The binder covers a patch of the bacterial hydroxyphenylacetyl-CoA thioesterase PaaI formed mainly by an alanine-rich helix near the target's N-terminus and a loop near its C-terminus.

Target sequence: MTDVQPVPTDPQALAEAVTAAMWSRDRTAQSLGMRIESVGPGRATVRMTVRGDMVNGHHICHGGLIFTLADTAFAYACNAYNRNTVASGCNIDFVATGREGDTLQAEAVERTLAGRTGVYDVTVRDSAGNTIALFRGKSYRISGEVIAGLAAENA

Starting minibinder sequence: GLDFTEEEFASAERAFIAILEMYGPRPLFELAARLARRKDPKNPDSPYMRLVRRLAREAEGMDLDGLRALVRRMFREFRRIQRAQQRARRQ

This is the structural model for those sequences.
Amino acid sequence: MTDVQPVPTDPQALAEAVTAAMWSRDRTAQSLGMRIESVGPGRATVRMTVRGDMVNGHHICHGGLIFTLADTAFAYACNAYNRNTVASGCNIDFVATGREGDTLQAEAVERTLAGRTGVYDVTVRDSAGNTIALFRGKSYRISGEVIAGLAAENA
Amino acid sequence: GLDFTEEEFASAERAFIAILEMYGPRPLFELAARLARRKDPKNPDSPYMRLVRRLAREAEGMDLDGLRALVRRMFREFRRIQRAQQRARRQ
């Protein structure tokens, strides 16, 4: 009888709550035209359309903006448990170009979570499904909750 | 602990409004119950939990503006309940 349990019973609802709270304050992601497509415990999918002001001298999306897209998906995924979480390190490999007008999608997935540290893989793809970049982030849980007053999930 | 600071109440209220606007009313009362349980975890029929149940019933059929007002009312009442409990503990 899960509907009478006194403990948190819906990790998906918590992930959505955390995402809404973070998004309401995420001026960087909003200014870059990002949209959160989906979230869940340890998972997030974010999209971004490559605007004309995002391309470099070779007419392709700046690698730093592809990094920012991947880092955004990573941040939402690792904070989805309502524990304040920061990046402790990350790396990205650029595999192909992102072109002006295309919509890039970053999908972050948790690989492991042990104690205060986690590892997340993010794949960035174009609208045709081609891999643009591979990102690995290492997360570190710090004190506090993203939404004060809601209990965090243990992982 | 169990008592929230005003900063914690304001942060939670803003988050609940954001949840409502981004995801609609479906997760709202489950999350409200989660918060009420944290306020008084040993009493499943606390004044906080009774309020959440009452507001969930009142919410049926409300539009978004009504639900926003209901969220704000819930947090006003949570503050009132906490103040009353604090006064009772100090007497």
């Amino acid at each position: 009888m899960t509907d009478v349990q006194p403990v948190p019973t819906d990790p998906q609802a918590l992930a959505e709550a955390v995402t809404a709270a973070m998004w309401s304050r995420d001026r960087t992601a909003q200014s870059l035209g990002m949209r959160i497509e989906s979230v869940g415990p340890g998972r997030a999918t974010v999209r971004m359309t490559v605007r004309g002001d995002m391309v470099n001298g070779h007419h392709i999306c700046h690698g730093g903006l592809i990094f920012t897209l991947a880092d955004t998906a990573f941040a939402y995924a690792c904070n989805a448990y309502n524990r304040n979480t920061v990046a402790s390190g990350c790396n990205i490999d650029f595999v192909a170009t992102g072109r002006e007008g295309d919509t890039l999608q970053a999908e972050a997935v948790e690989r492991t979570l042990a104690g205060r540290t986690g590892v997340y893989d993010v794949t960035v793809r174009d609208s045709a499904g081609n891999t643009i970049a591979l990102f690995r982030g290492k997360s570190y849980r710090i004190s506090g909750e993203v939404i004060a007053g809601l209990a965090a999930e243990n992982a | 602990g169990l008592d929230f600071t005003e900063e914690e109440f304001a942060s939670a209220e803003r988050a609940f409004i954001a949840i409502l606007e981004m995801y609609g009313p479906r997760p709202l009362f489950e999350l409200a119950a989660r918060l009420a349980r944290r306020k008084d975890p040993k009493n499943p029929d606390s004044p906080y939990m009774r309020l959440v149940r009452r507001l969930a019933r009142e919410a049926e059929g409300m539009d978004l503006d009504g639900l926003r007002a209901l969220v704000r009312r819930m947090f006003r009442e949570f503050r009132r309940i906490q103040r009353a409990q604090q006064r009772a503990r100090r007497q």

All structures here are generated by models, and all effects on binding are predicted from them, not measured. Each variant is made from, and compared with, the working design, meaning the best so far. Edited residues belong to the binder, and the residues they touch belong to the target.

## Variant 1

The starting design has no reliable pose to read contacts from. What happens with lysine in place of Ala15 (helix 1) and isoleucine in place of Arg38 (helix 2)?

Prediction: The pair is predicted to diminish binding. The pose remains uncertain, so contacts cannot explain why.

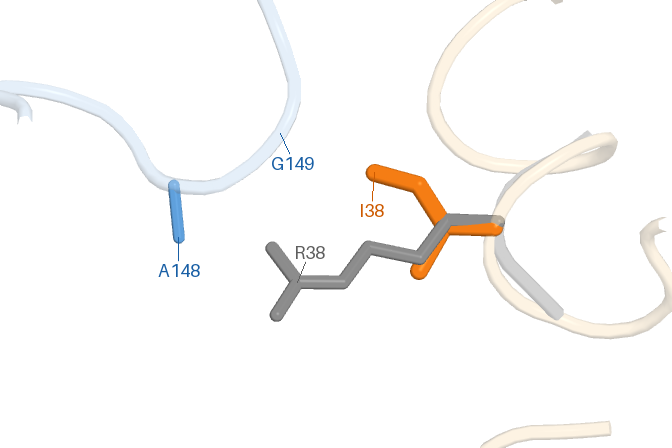
Isoleucine (orange) in place of Arg38 (gray) near target Ala148 and Gly149 (blue), with the old binder overlaid on the new pose. Each close-up shows one of several predicted models, with close polar atoms joined by dashes; the text goes by what most predictions agree on, which may be fewer bonds.

## Variant 2

With contacts still unknown, what about serine in place of loop residue Phe4 and tryptophan in place of Phe16 (helix 1)?

Prediction: These edits are also expected to diminish binding, again without a dependable pose to interpret.

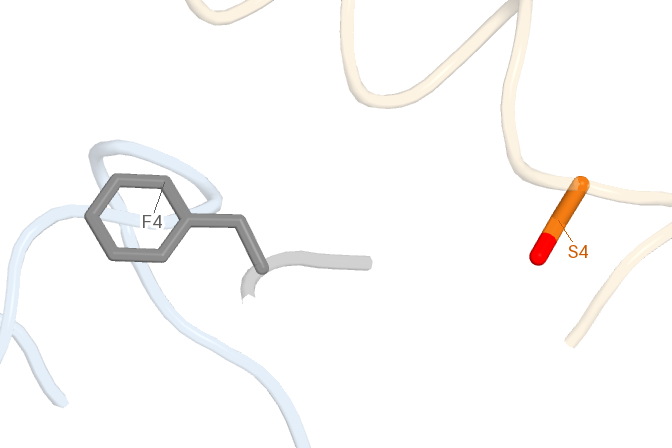
Serine in place of Phe4, with the old binder overlaid on the new pose.

## Variant 3

Helix 2 has no established partners. What follows from lysine in place of Glu30 and methionine in place of Leu31?

Prediction: They are predicted to boost binding greatly, and this becomes the working design. A defined pose appears, with Lys30 against target Asp10 and Met31 among Ala13, Leu14, Ala17 and Leu150. Lysine may relieve charge repulsion while flexible methionine bridges the target's helix and loop, but their contributions are not separated.

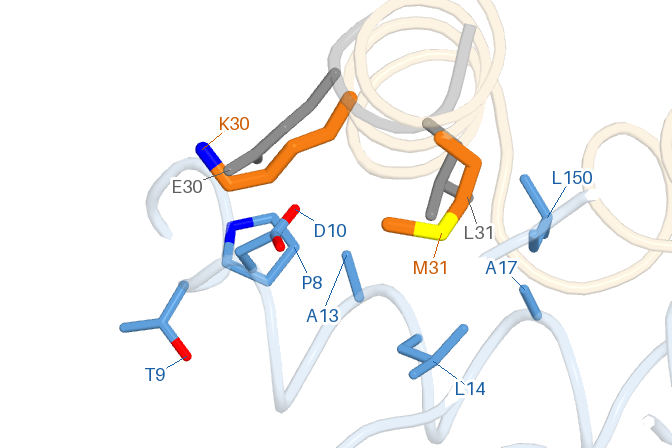
Lysine in place of Glu30 and methionine in place of Leu31, near target Asp10, Leu14 and Leu150.

## Variant 4

What if arginine in place of Lys30 faces Asp10, and glutamate in place of Met31 faces that nonpolar cluster?

Prediction: Computed binding diminishes sharply, and the pose becomes uncertain. Burying glutamate's charge is the likelier cause, since arginine preserves lysine's charge.

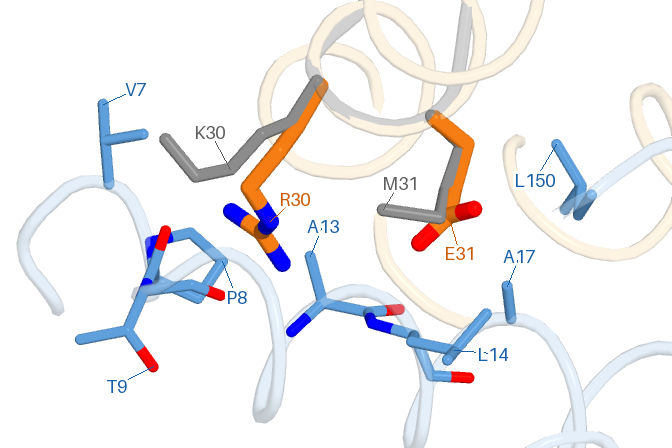
Arginine in place of Lys30 and glutamate in place of Met31, overlaid on the earlier pose near target Ala13, Leu14 and Leu150.

## Variant 5

On helix 2, Leu35 touches target Leu150, while Arg38 hydrogen-bonds to its backbone and pairs with Glu145. How does valine in place of each fare?

Prediction: A large loss of binding is predicted, with no reliable pose. Short, branched valine may reach poorly and weaken the helix.

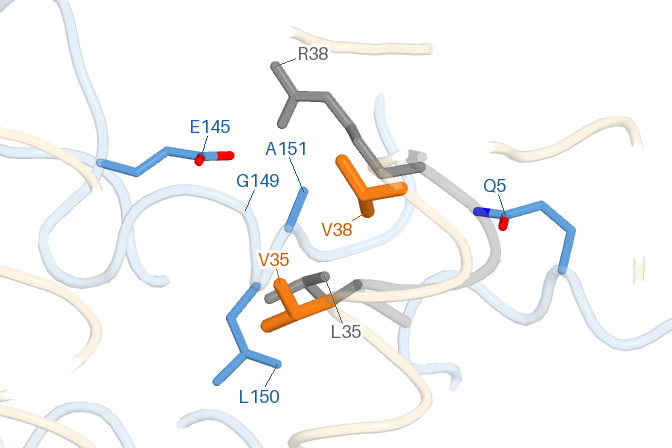
Valine in place of both Leu35 and Arg38, near target Glu145 and Leu150.

## Variant 6

Phe4 rests on target Gly149, and Ala12 (helix 1) grazes Ala148. What about leucine in place of Phe4 and threonine in place of Ala12?

Prediction: The edits are predicted to boost binding, and both are kept. Thr12 meets Ile147 and hydrogen-bonds to the Ala148 backbone, while binder Leu2 settles on Gly149, which Leu4 only brushes. These gains may outweigh the lost packing of Lys30 against Asp10 and Leu35 against Leu150.

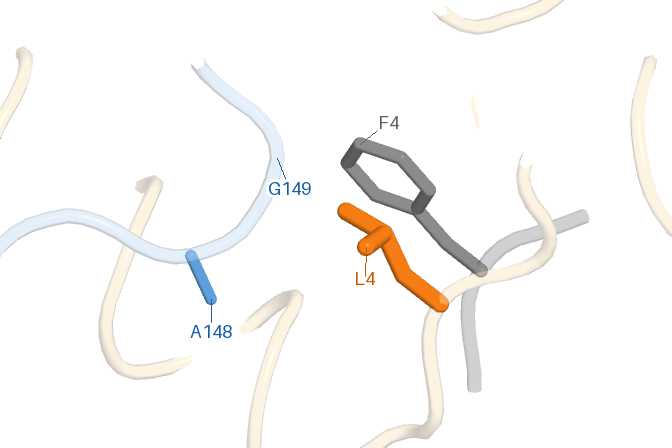
Leucine in place of Phe4, near target Ala148 and Gly149.

## Variant 7

Ala15 contacts target Ile147, and Pro27 (helix 2) skims Pro8 and Glu16. What comes of serine in place of Ala15 and leucine in place of Pro27?

Prediction: A large boost in binding is predicted, and both join the working design. Ser15 retains the Ile147 contact, while Leu27 lies against Ala13 and Glu16. Leucine's added nonpolar surface plausibly helps, though neither edit is tested alone.

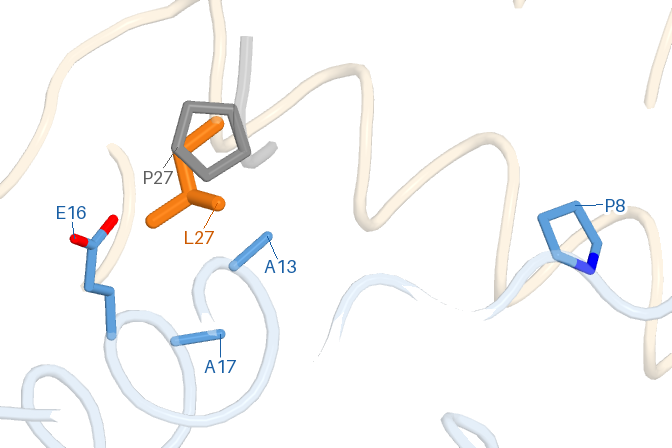
Leucine in place of Pro27, near target Ala13 and Glu16.

## Variant 8

Arg34 (helix 2) touches target Leu14 and Leu150, hydrogen-bonds to the latter's backbone and pairs with Glu153. Leu35 now meets Gly149. What about proline in place of Arg34 and arginine in place of Leu35?

Prediction: This is predicted to diminish binding greatly. Arg35 reaches Leu150, but Pro34 holds no lasting contact, and binder Leu2 and Thr12 lose packing. Proline, lacking a backbone amide hydrogen, probably disrupts the helix.

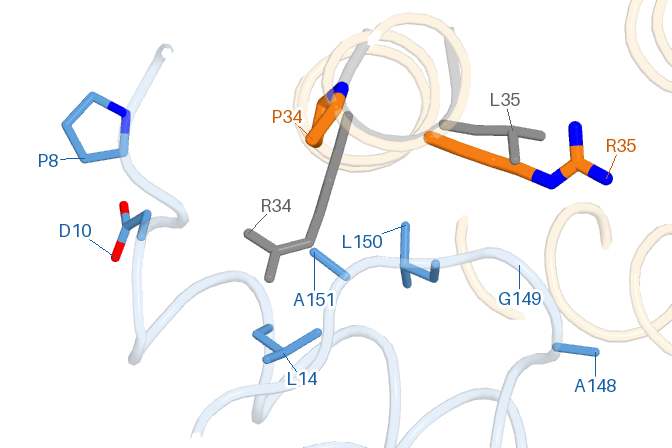
Proline in place of Arg34 and arginine in place of Leu35, near target Leu14, Gly149 and Leu150.

## Variant 9

Starting from those same contacts, what about alanine in place of Arg34 and tyrosine in place of Leu35?

Prediction: Modelled binding is about unchanged, so the working design stays. Ala34 only grazes Leu150, Tyr35 covers Gly149, and binder Arg38 gains packing and a backbone hydrogen bond at Leu150. Arg34 seems replaceable when the helix is preserved and neighbours compensate.

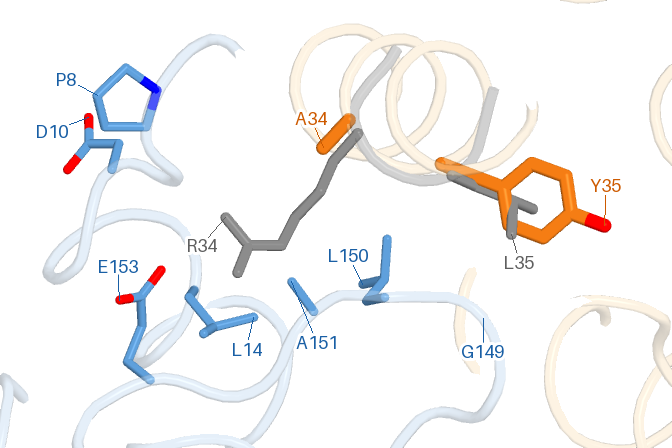
Alanine in place of Arg34 and tyrosine in place of Leu35, near target Gly149, Leu150 and Glu153.

## Variant 10

Phe16 and Met31 share target Leu150, and Met31 also touches Ala13, Leu14 and Ala17. What follows from valine in place of Phe16 and leucine in place of Met31?

Prediction: Binding is predicted to diminish steeply. Val16 loses steady contact and Leu31 keeps only Ala17. Despite some new contacts elsewhere, the shorter side chains probably leave the nonpolar centre underfilled.

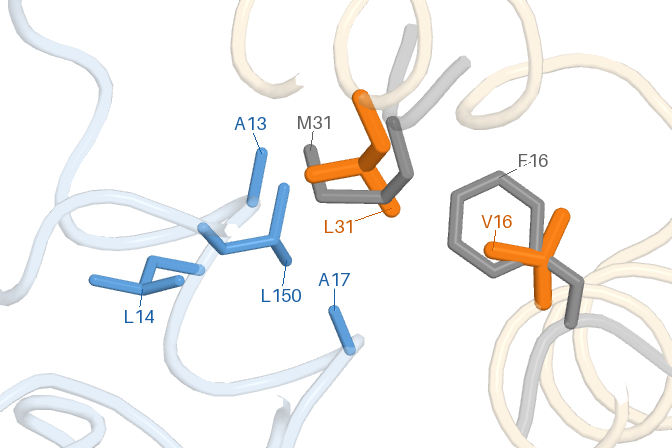
Valine in place of Phe16 and leucine in place of Met31, near target Ala17 and Leu150.

## Variant 11

Tyr23 (helix 1) lies on target Glu16 and Ala20, and Arg37 (helix 2) on Pro8. What about asparagine in place of Tyr23 and valine in place of Arg37?

Prediction: Expected binding holds about level, and neither edit is kept. Asn23 just brushes the old partners, Val37 skims Pro6, and binder Leu27 gains Ala17. The weakened contacts appear peripheral.

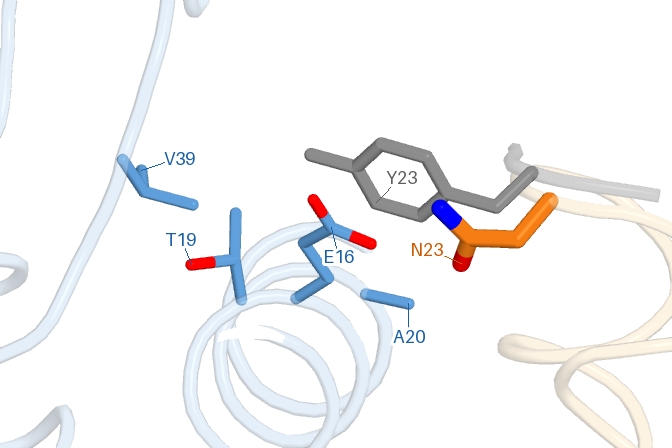
Asparagine in place of Tyr23, near target Glu16 and Ala20.

## Variant 12

With Phe16 on target Leu150 and Arg37 on Pro8, how do tyrosine in place of Phe16 and methionine in place of Arg37 fare?

Prediction: They are predicted to diminish binding. Tyr16 scarcely reaches Ile147 and Leu150, Met37 meets Pro6, and binder Thr12 loses packing and Arg34 its backbone hydrogen bond. Tyrosine's hydroxyl may fit poorly against this nonpolar stretch.

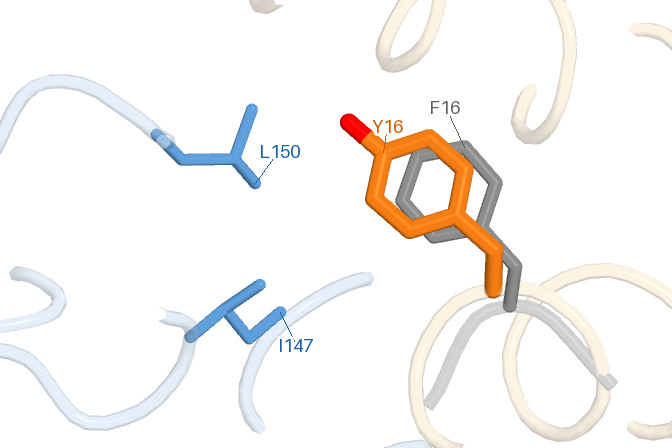
Tyrosine in place of Phe16, near target Ile147 and Leu150.

## Variant 13

On helix 1, Ala18 touches target Ala20, while Met22 spans Ala20, Trp23 and Ile36. What about tyrosine in place of Ala18 and leucine in place of Met22?

Prediction: Computed binding diminishes. Tyr18 adds Ser24, but Leu22 loses Ile36, suggesting that methionine's reach matters, although tyrosine's bulk could also contribute.

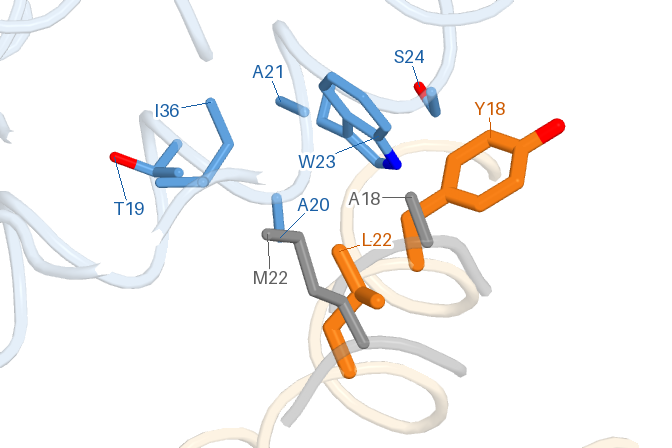
Tyrosine in place of Ala18 and leucine in place of Met22, near target Ala20, Trp23, Ser24 and Ile36.

## Variant 14

Met22 spans that same patch, and Arg34 engages target Leu14, Leu150 and Glu153. What happens with valine in place of each?

Prediction: The pair is expected to diminish binding. Val22 retains only Ala20, and Val34 only Leu150. Because alanine is tolerated at position 34 alongside Tyr35, lost reach at 22 or valine's poor fit in helices may be responsible.

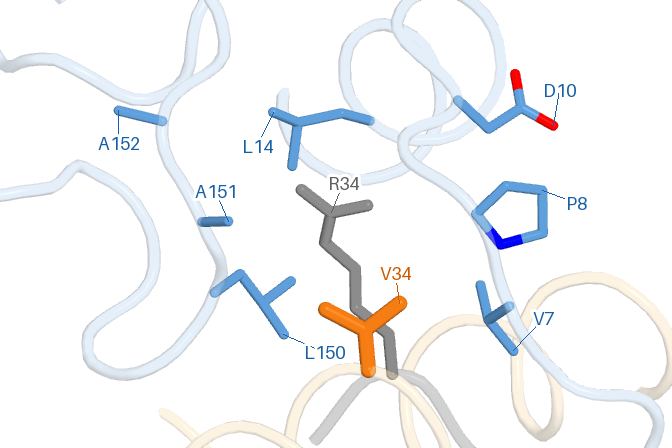
Valine in place of Arg34, near target Leu14 and Leu150.

## Variant 15

Arg37 touches target Pro8, while Arg38 pairs with Glu145 and contacts Ala151. What about glutamate in place of Arg37 and methionine in place of Arg38?

Prediction: Little change in binding is predicted, and the working design stands. Glu37 grazes Val7, and Met38 lies across Gly149, Leu150 and Ala151, perhaps offsetting the lost salt bridge.

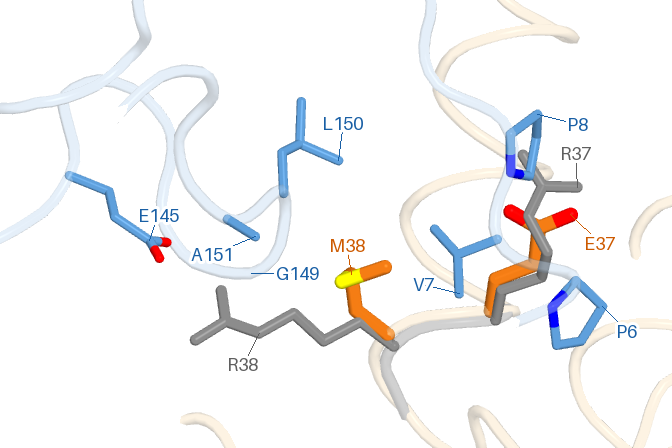
Glutamate in place of Arg37 and methionine in place of Arg38, near target Val7, Glu145 and Leu150.

## Variant 16

Thr12 and Ser15 touch target Ile147, and Thr12 hydrogen-bonds to Ala148. What follows from valine in place of Thr12 and aspartate in place of Ser15?

Prediction: Modelled binding stays much the same, and neither edit is adopted. Val12 rests on Ala148, while Asp15 touches Ala21 and Ile147 and forms a salt bridge with target Arg25, possibly compensating for the missing hydrogen bond.

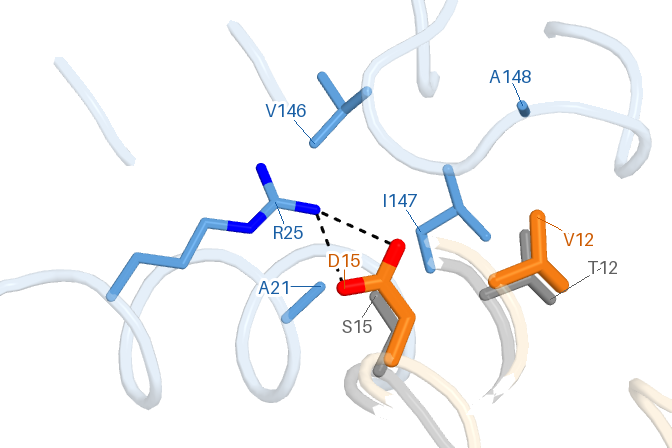
Valine in place of Thr12 and aspartate in place of Ser15, near target Arg25, Ile147 and Ala148.

## What the predictions favor

Variant 7 is the best overall, with far stronger predicted binding than the start. It carries forward Leu4, Thr12, Ser15, Leu27, Lys30 and Met31.

Final sequence: GLDLTEEEFASTERSFIAILEMYGPRLLFKMAARLARRKDPKNPDSPYMRLVRRLAREAEGMDLDGLRALVRRMFREFRRIQRAQQRARRQ

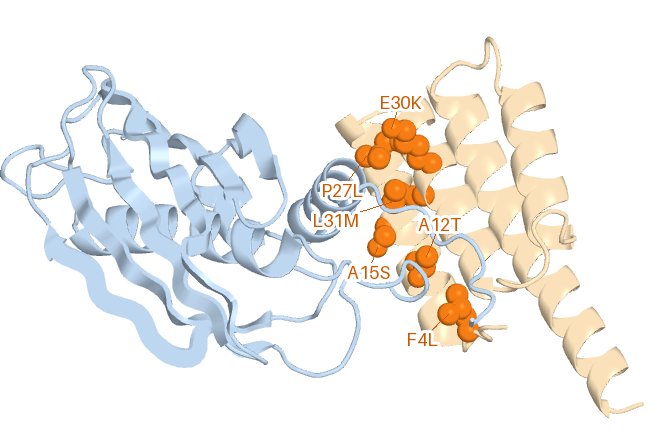
The final complex, with the target pale blue, the binder pale orange and side chains that differ from the start as orange spheres.

Because the edits come in pairs, individual roles are inferred. The predictions favor a nonpolar centre on the binder: flexible Met31 between the target's helix and Leu150, aromatic Phe16 against Leu150, Leu27 over Ala13, and long Met22 reaching Trp23 and Ile36.

Around this centre, they favor positive Lys30, which ultimately forms a salt bridge with target Asp10, a small branched residue at binder position 12, and a long side chain at 38. Binder positions 15, 23, 34, 35 and 37 accept some replacements. The edits to avoid are negative charge at 31, shorter side chains at 22 or 31, departures from phenylalanine at 16, and proline or paired valines within positions 34 to 38.